# Mutating a helical minibinder against an SCP2 domain

A methionine on one of the target's helices meets four side chains of the starting binder, two from helix 1 and two from helix 4. The target is an SCP2 domain-containing protein from Alphaproteobacteria, and the binder has 91 residues. All structures and binding effects here come from computation, not measurement.

Target sequence: MEALAEKIKTKVAETGFDNSVKLNCGSDGVITINGSSVSTQDGPADCTISLSKDDLESMIAGELSPTAAFMQGKLKVEGDMSVAMQLSQIL

Starting binder: MSPRERRRKLKLLRIVANFLRSVAREMGGLPDPPRRVLDIADDLKAIVESGRFDEIGARRNLAKIEKLAKEVEPGYARLLEAHMEVVRQAL

Predicted complex (target, then binder):
Amino acid sequence: MEALAEKIKTKVAETGFDNSVKLNCGSDGVITINGSSVSTQDGPADCTISLSKDDLESMIAGELSPTAAFMQGKLKVEGDMSVAMQLSQIL
Amino acid sequence: MSPRERRRKLKLLRIVANFLRSVAREMGGLPDPPRRVLDIADDLKAIVESGRFDEIGARRNLAKIEKLAKEVEPGYARLLEAHMEVVRQAL
Repeated sequence: MEALAEKIKTKVAETGFDNSVKLNCGSDGVITINGSSVSTQDGPADCTISLSKDDLESMIAGELSPTAAFMQGKLKVEGDMSVAMQLSQIL
Repeated sequence: MSPRERRRKLKLLRIVANFLRSVAREMGGLPDPPRRVLDIADDLKAIVESGRFDEIGARRNLAKIEKLAKEVEPGYARLLEAHMEVVRQAL
């Protein structure tokens, strides 16, 4: 999870992010994005996206588009959908 | 409407317009639905670039998204419904 958080931090730093998102990978852990800050600590967020760690890795590697992942039912989005869409444009 | 509120509404439309282009790319070789999706994205982008929140234009494009969602496969319908949710946040 920490290696994924570092890669996400790089992408977020390039574009900027105004809200908070939690990437919930279940027992594999979480990544919390709050503005430009990225950590592996759980916390509150405007939007929670639940997905497998493998799918998260595939998306960050550019092997799985966020649009395709959403279409295939790999993502469960809770909270502010606009925040999820904004994050997908960064990844 | 305040300048801050107008900016927030236009940001929501920009997010939708950008993501609709990704949706059109995922639709691929279908000539009719991808063109209609891109037309909607262009219309929303034009509203954003005008600097004015054209509510009538936003509502017209929301109706176009809703009609398309009834005509496409379930995976694409879910994507379009997520876009409708975000446009409604702007209204």

That methionine is Met85, which shares the site with the target's Thr67, Phe70, Met71 and Met81. Each round compares one mutation with the reference, the best design so far.

## Round 1: L79M

Assuming the binder acquires L79M, the complex is predicted to be about as stable as before. Leu79, on binder helix 4, rests against target Thr67, Phe70 and Met71. Methionine keeps the last two, while binder Gln89 loses its hydrogen bond to target Ser82. A flexible hydrophobic residue of similar size seems an even trade, and leucine stays.

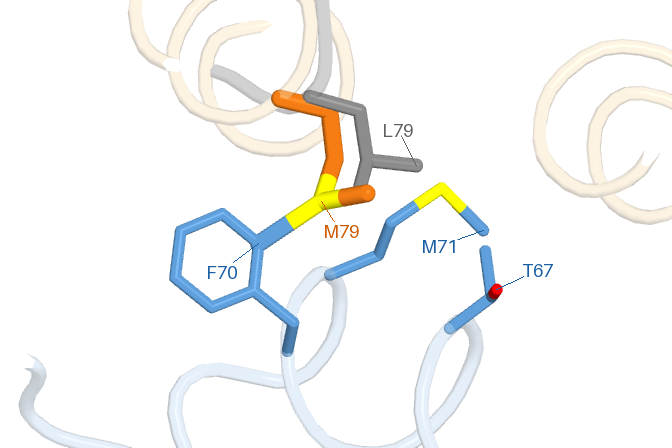
L79M, with the old side chain in gray, the new one in orange, and target Thr67, Phe70 and Met71 in blue. Here and below, any dashes link polar atoms that lie close in one sampled model; the text counts only contacts that most of the models share.

## Round 2: Q89K

The computed effect of Q89K on binding is neutral. Binder Gln89, on helix 4, hydrogen-bonds to target Asp80 and Ser82. Lysine keeps both partners, forming a salt bridge with Asp80. Elsewhere, binder Asn18 gains a hydrogen bond and binder Arg78 loses one. Either polar side chain appears to serve, so the reference stands.

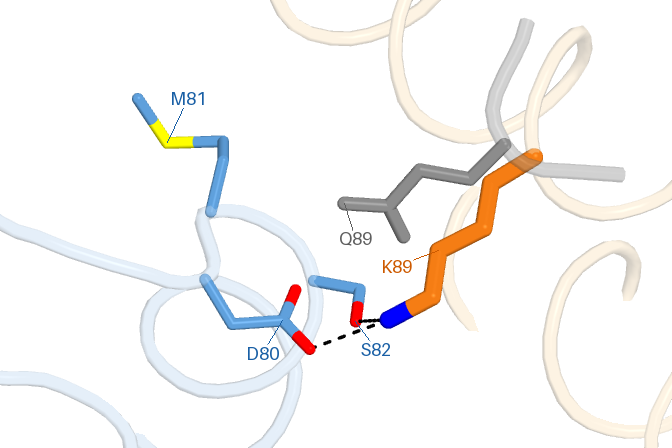
Q89K beside target Asp80, Met81 and Ser82.

## Round 3: V86P

The prediction is that V86P weakens binding. Binder Val86 lies against target Met81, Ser82 and Met85. The proline variant cannot be placed reliably, so its contacts are unknown. Proline lacks a backbone amide hydrogen and may distort helix 4. Valine stays.

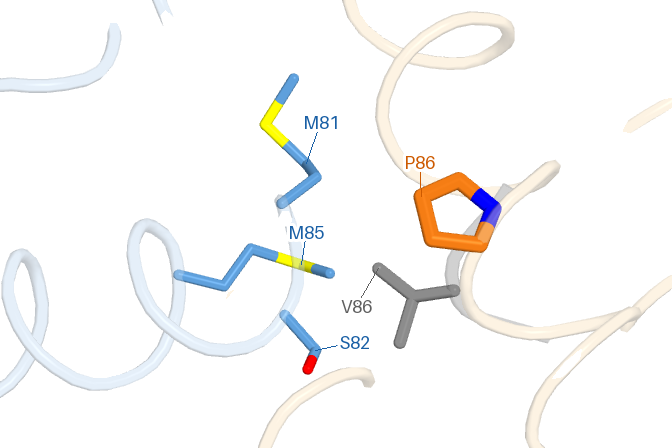
V86P with target Met81, Ser82 and Met85.

## Round 4: Y76F

When Y76F is modeled, the stability of the complex is essentially unaffected. Either ring on binder helix 4 contacts target Met71, which suggests the hydroxyl contributes little. Binder Gln89 loses its bond to target Ser82, and the mutation is not kept.

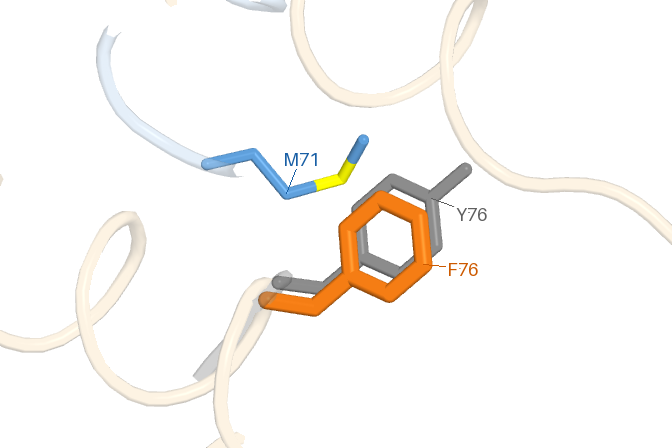
Y76F next to target Met71.

## Round 5: I15L

With I15L, the complex is expected to remain about as stable. This helix 1 side chain shifts from target Met85 to Gln86, and the backbone hydrogen bond with target Gln89 persists. Binder Asn18 gains a bond to that same glutamine, while binder Ala82 leaves target Phe70. Gains and losses may cancel, and isoleucine remains.

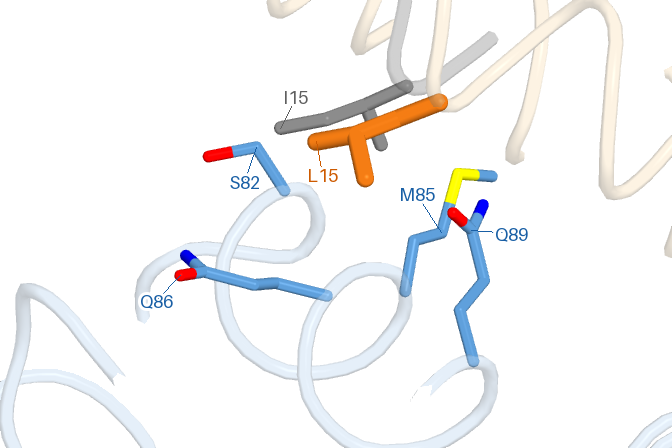
I15L among target Ser82, Met85, Gln86 and Gln89.

## Round 6: F19H

The predicted effect of F19H on binding is positive. Phe19, on binder helix 1, contacts target Thr67 and Met85. Histidine gives up Thr67, holds Met85 and adds a hydrogen bond to target Ser88. A smaller, polar ring may suit this spot better, even though binder Ile15 and Gln89 each lose a hydrogen bond. F19H enters the reference.

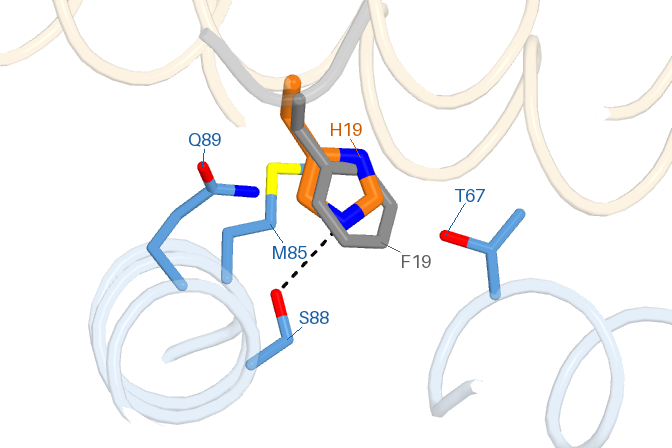
F19H with target Thr67, Met85, Ser88 and Gln89.

## Round 7: A82E

The expectation is that A82E weakens binding. Ala82, on binder helix 4, sits against target Phe70 and Met81, and glutamate retains only Met81. Binder Asn18 gains contact with target Gln89, but binder Leu79 parts from target Thr67, and binder Glu85 and Val86 from target Met81. A longer, charged residue probably disturbs this hydrophobic patch. Alanine stays.

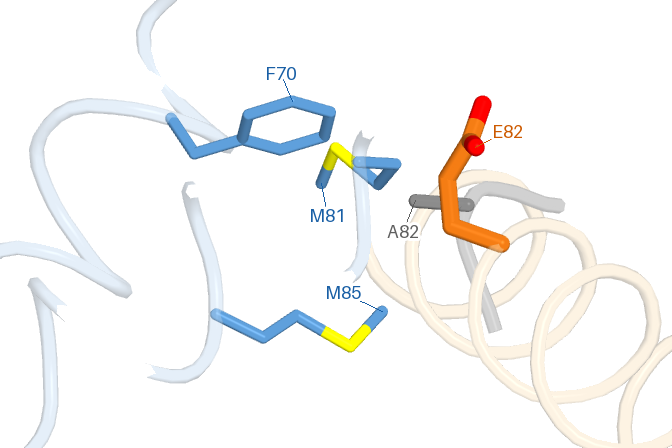
A82E near target Phe70, Met81 and Met85.

## Round 8: K11R

Modeling K11R leaves the complex about as stable as the reference. Both residues form a salt bridge from binder helix 1 to target Asp18. Arginine adds a hydrogen bond to target Gln86, while binder Glu85 loses touch with target Met81. The shared positive charge may be what counts, and lysine is retained.

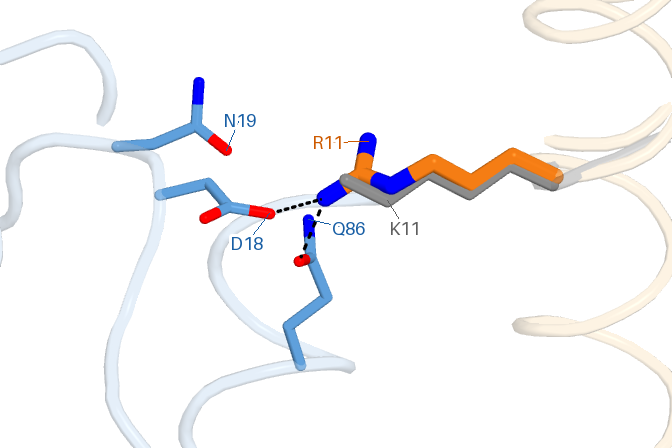
K11R with target Asp18, Asn19 and Gln86.

## Round 9: H83G

Assuming the binder acquires H83G, the complex is predicted to be far more stable. His83, on binder helix 4, presses against target Met85, which glycine only grazes. Binder Ile15 regains its backbone bond with target Gln89, and binder Ser22 settles against target Thr67. Binder His19 loses its bond to target Ser88, so that bond appears dispensable.

Glycine usually costs helix stability, but removing the ring may let the binder seat better around Met85. H83G is carried forward alongside F19H.

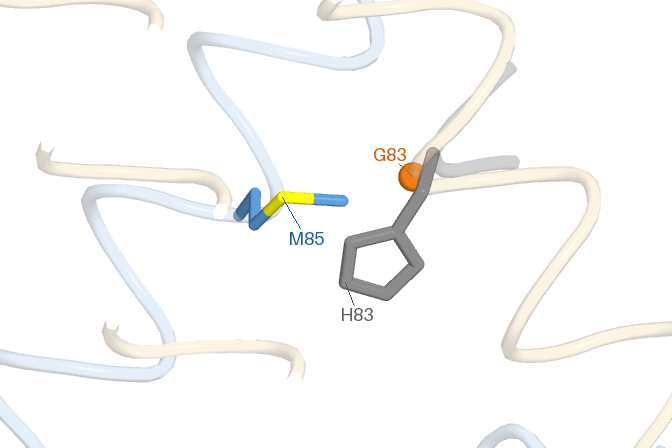
H83G beside target Met85.

## Round 10: D39N

The modeled effect of D39N on binding is neutral. Neither residue at this helix 2 position makes a lasting contact with the target, which probably explains why removing the charge matters little. The reference is unchanged.

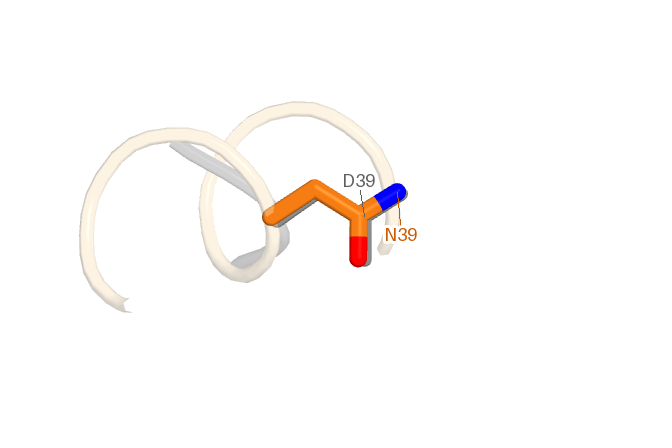
D39N, with no target residue near enough to draw.

## Round 11: Q89M

Q89M is predicted to weaken binding. Binder Gln89 hydrogen-bonds to target Asp80, whereas methionine merely brushes target Ser82 and Gln86. Contacts also rearrange on helix 1: binder Lys11 trades its salt bridge with target Asp18 for a bond to the backbone of target Thr15, and binder Ile15 loses its backbone bond. Since lysine is tolerated in round 2, position 89 seems to prefer a hydrogen-bond donor. Glutamine stays.

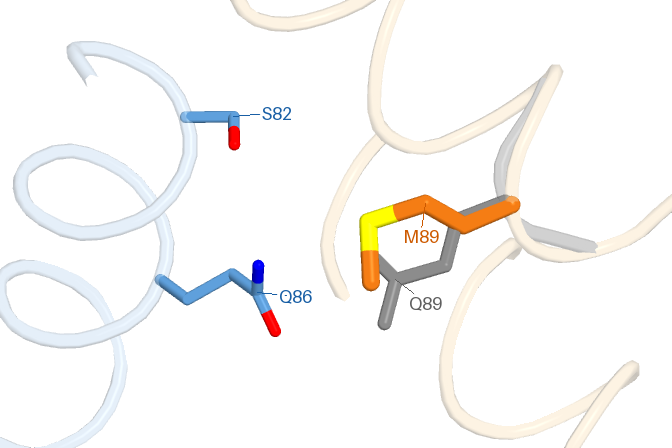
Q89M near target Ser82 and Gln86, with the old binder laid onto the new pose.

## Round 12: S22A

When S22A is modeled, stability hardly moves. Serine and alanine both lean on target Thr67 from binder helix 1, so a small side chain seems sufficient in this reference. Serine is kept.

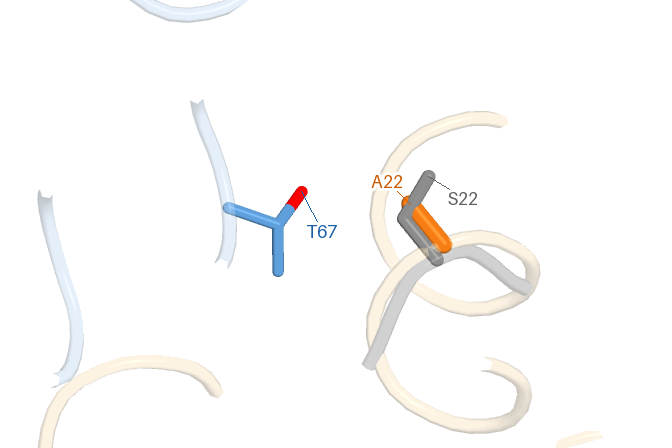
S22A next to target Thr67.

## Round 13: L79F

If the binder takes on L79F, the complex is expected to be far less stable. Phenylalanine touches target Thr67, Phe70 and Met71 just as leucine does, but binder Arg78 loses its hydrogen bond to the Met71 backbone. That bond also disappears in round 2 without penalty, so the contacts alone do not explain the drop. The rigid, bulky ring may crowd the interface, and the mutation is dropped.

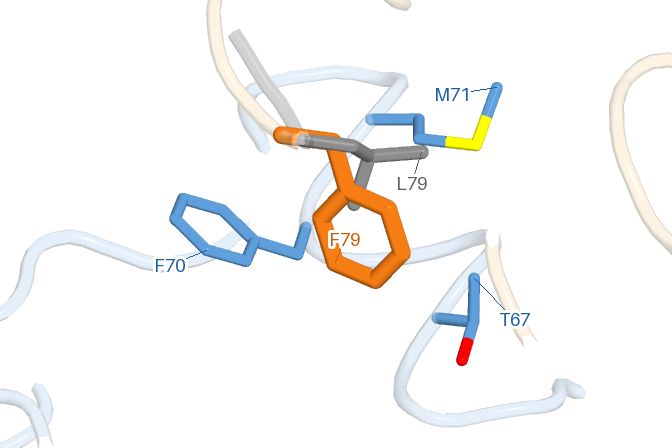
L79F with target Thr67, Phe70 and Met71.

## Round 14: L79A

The computed effect of L79A on binding is positive. Of leucine's three target partners, alanine keeps only Met71. Helix 1, however, gains contacts: binder Ser22 hydrogen-bonds to target Thr67, and binder Val23 and Glu26 reach target Met71.

With methionine neutral and phenylalanine strongly unfavorable, size is a plausible explanation, as less bulk at position 79 may let helix 1 approach. L79A joins the reference.

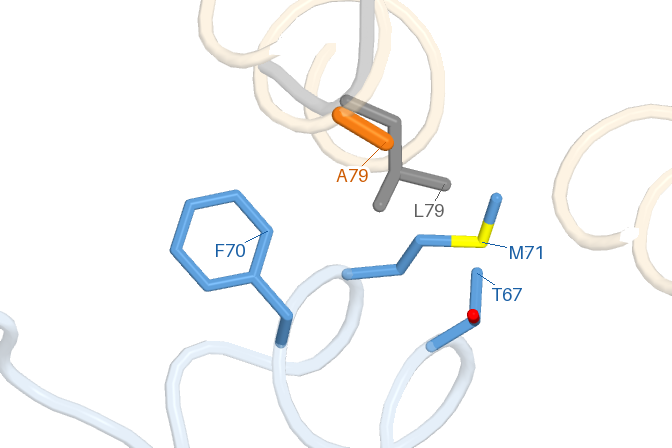
L79A with target Thr67, Phe70 and Met71.

## Round 15: V86M

The prediction is that V86M greatly weakens binding. Methionine keeps valine's contacts with target Ser82 and Met85 but loses target Met81, as does binder Glu85. Compact, branched valine probably fits a space that the longer chain cannot, and it stays.

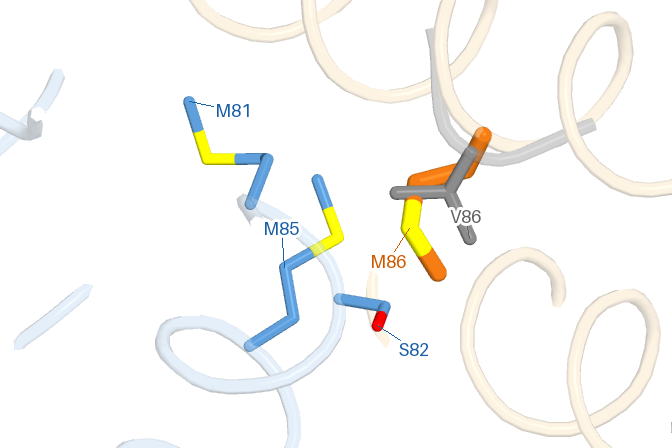
V86M among target Met81, Ser82 and Met85.

## Round 16: G75L

With G75L modeled, the complex is about as stable as before. Gly75, on binder helix 4, scarcely reaches target Met71, while leucine lies against it. The added contact brings no clear benefit, perhaps because other binder residues already cover Met71. Glycine remains.

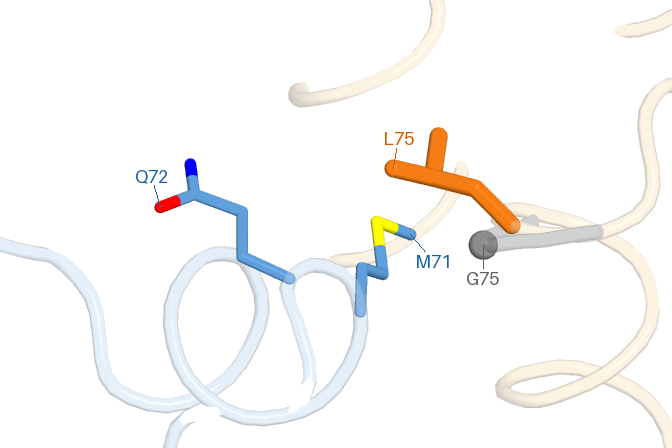
G75L beside target Met71 and Gln72.

## The final design and the target's preferences

The best design carries F19H, H83G and L79A. It is predicted to bind far better than the starting binder, and its interface is modeled with confidence.

Final binder: MSPRERRRKLKLLRIVANHLRSVAREMGGLPDPPRRVLDIADDLKAIVESGRFDEIGARRNLAKIEKLAKEVEPGYARALEAGMEVVRQAL

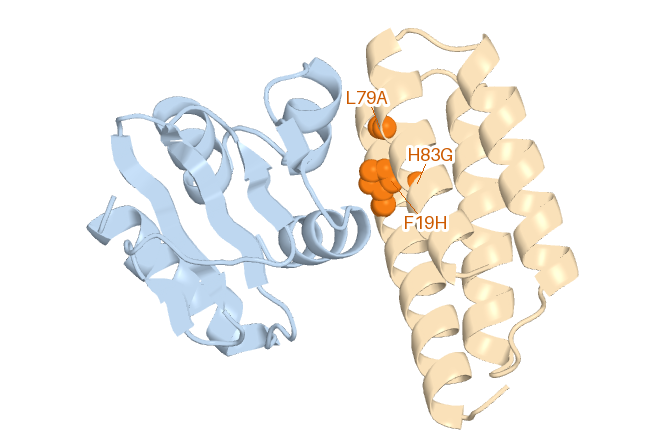
The final complex, with the target in pale blue, the binder in pale orange and the side chains that differ from the start as orange spheres.

The predictions favor compact side chains where binder helix 4 meets the target's Phe70, Met71, Met81 and Met85: alanine at 79 and 82, glycine at 83 and valine at 86. On helix 1, they favor histidine over phenylalanine at 19, against target Met85. They accept isoleucine or leucine at 15, a small residue at 22 by target Thr67, and lysine or arginine at 11 opposite target Asp18. Binder Val23, Glu26 and an aromatic residue at 76 complete the cover of target Met71. A polar donor is preferred at binder position 89, although it has no steady contact in the final model.

The changes to avoid are a bulky ring at 79, glutamate at 82, proline or methionine at 86, and methionine at 89. Against this methionine-rich surface, every predicted gain comes from a smaller side chain, probably because it lets the two helices fit the target better.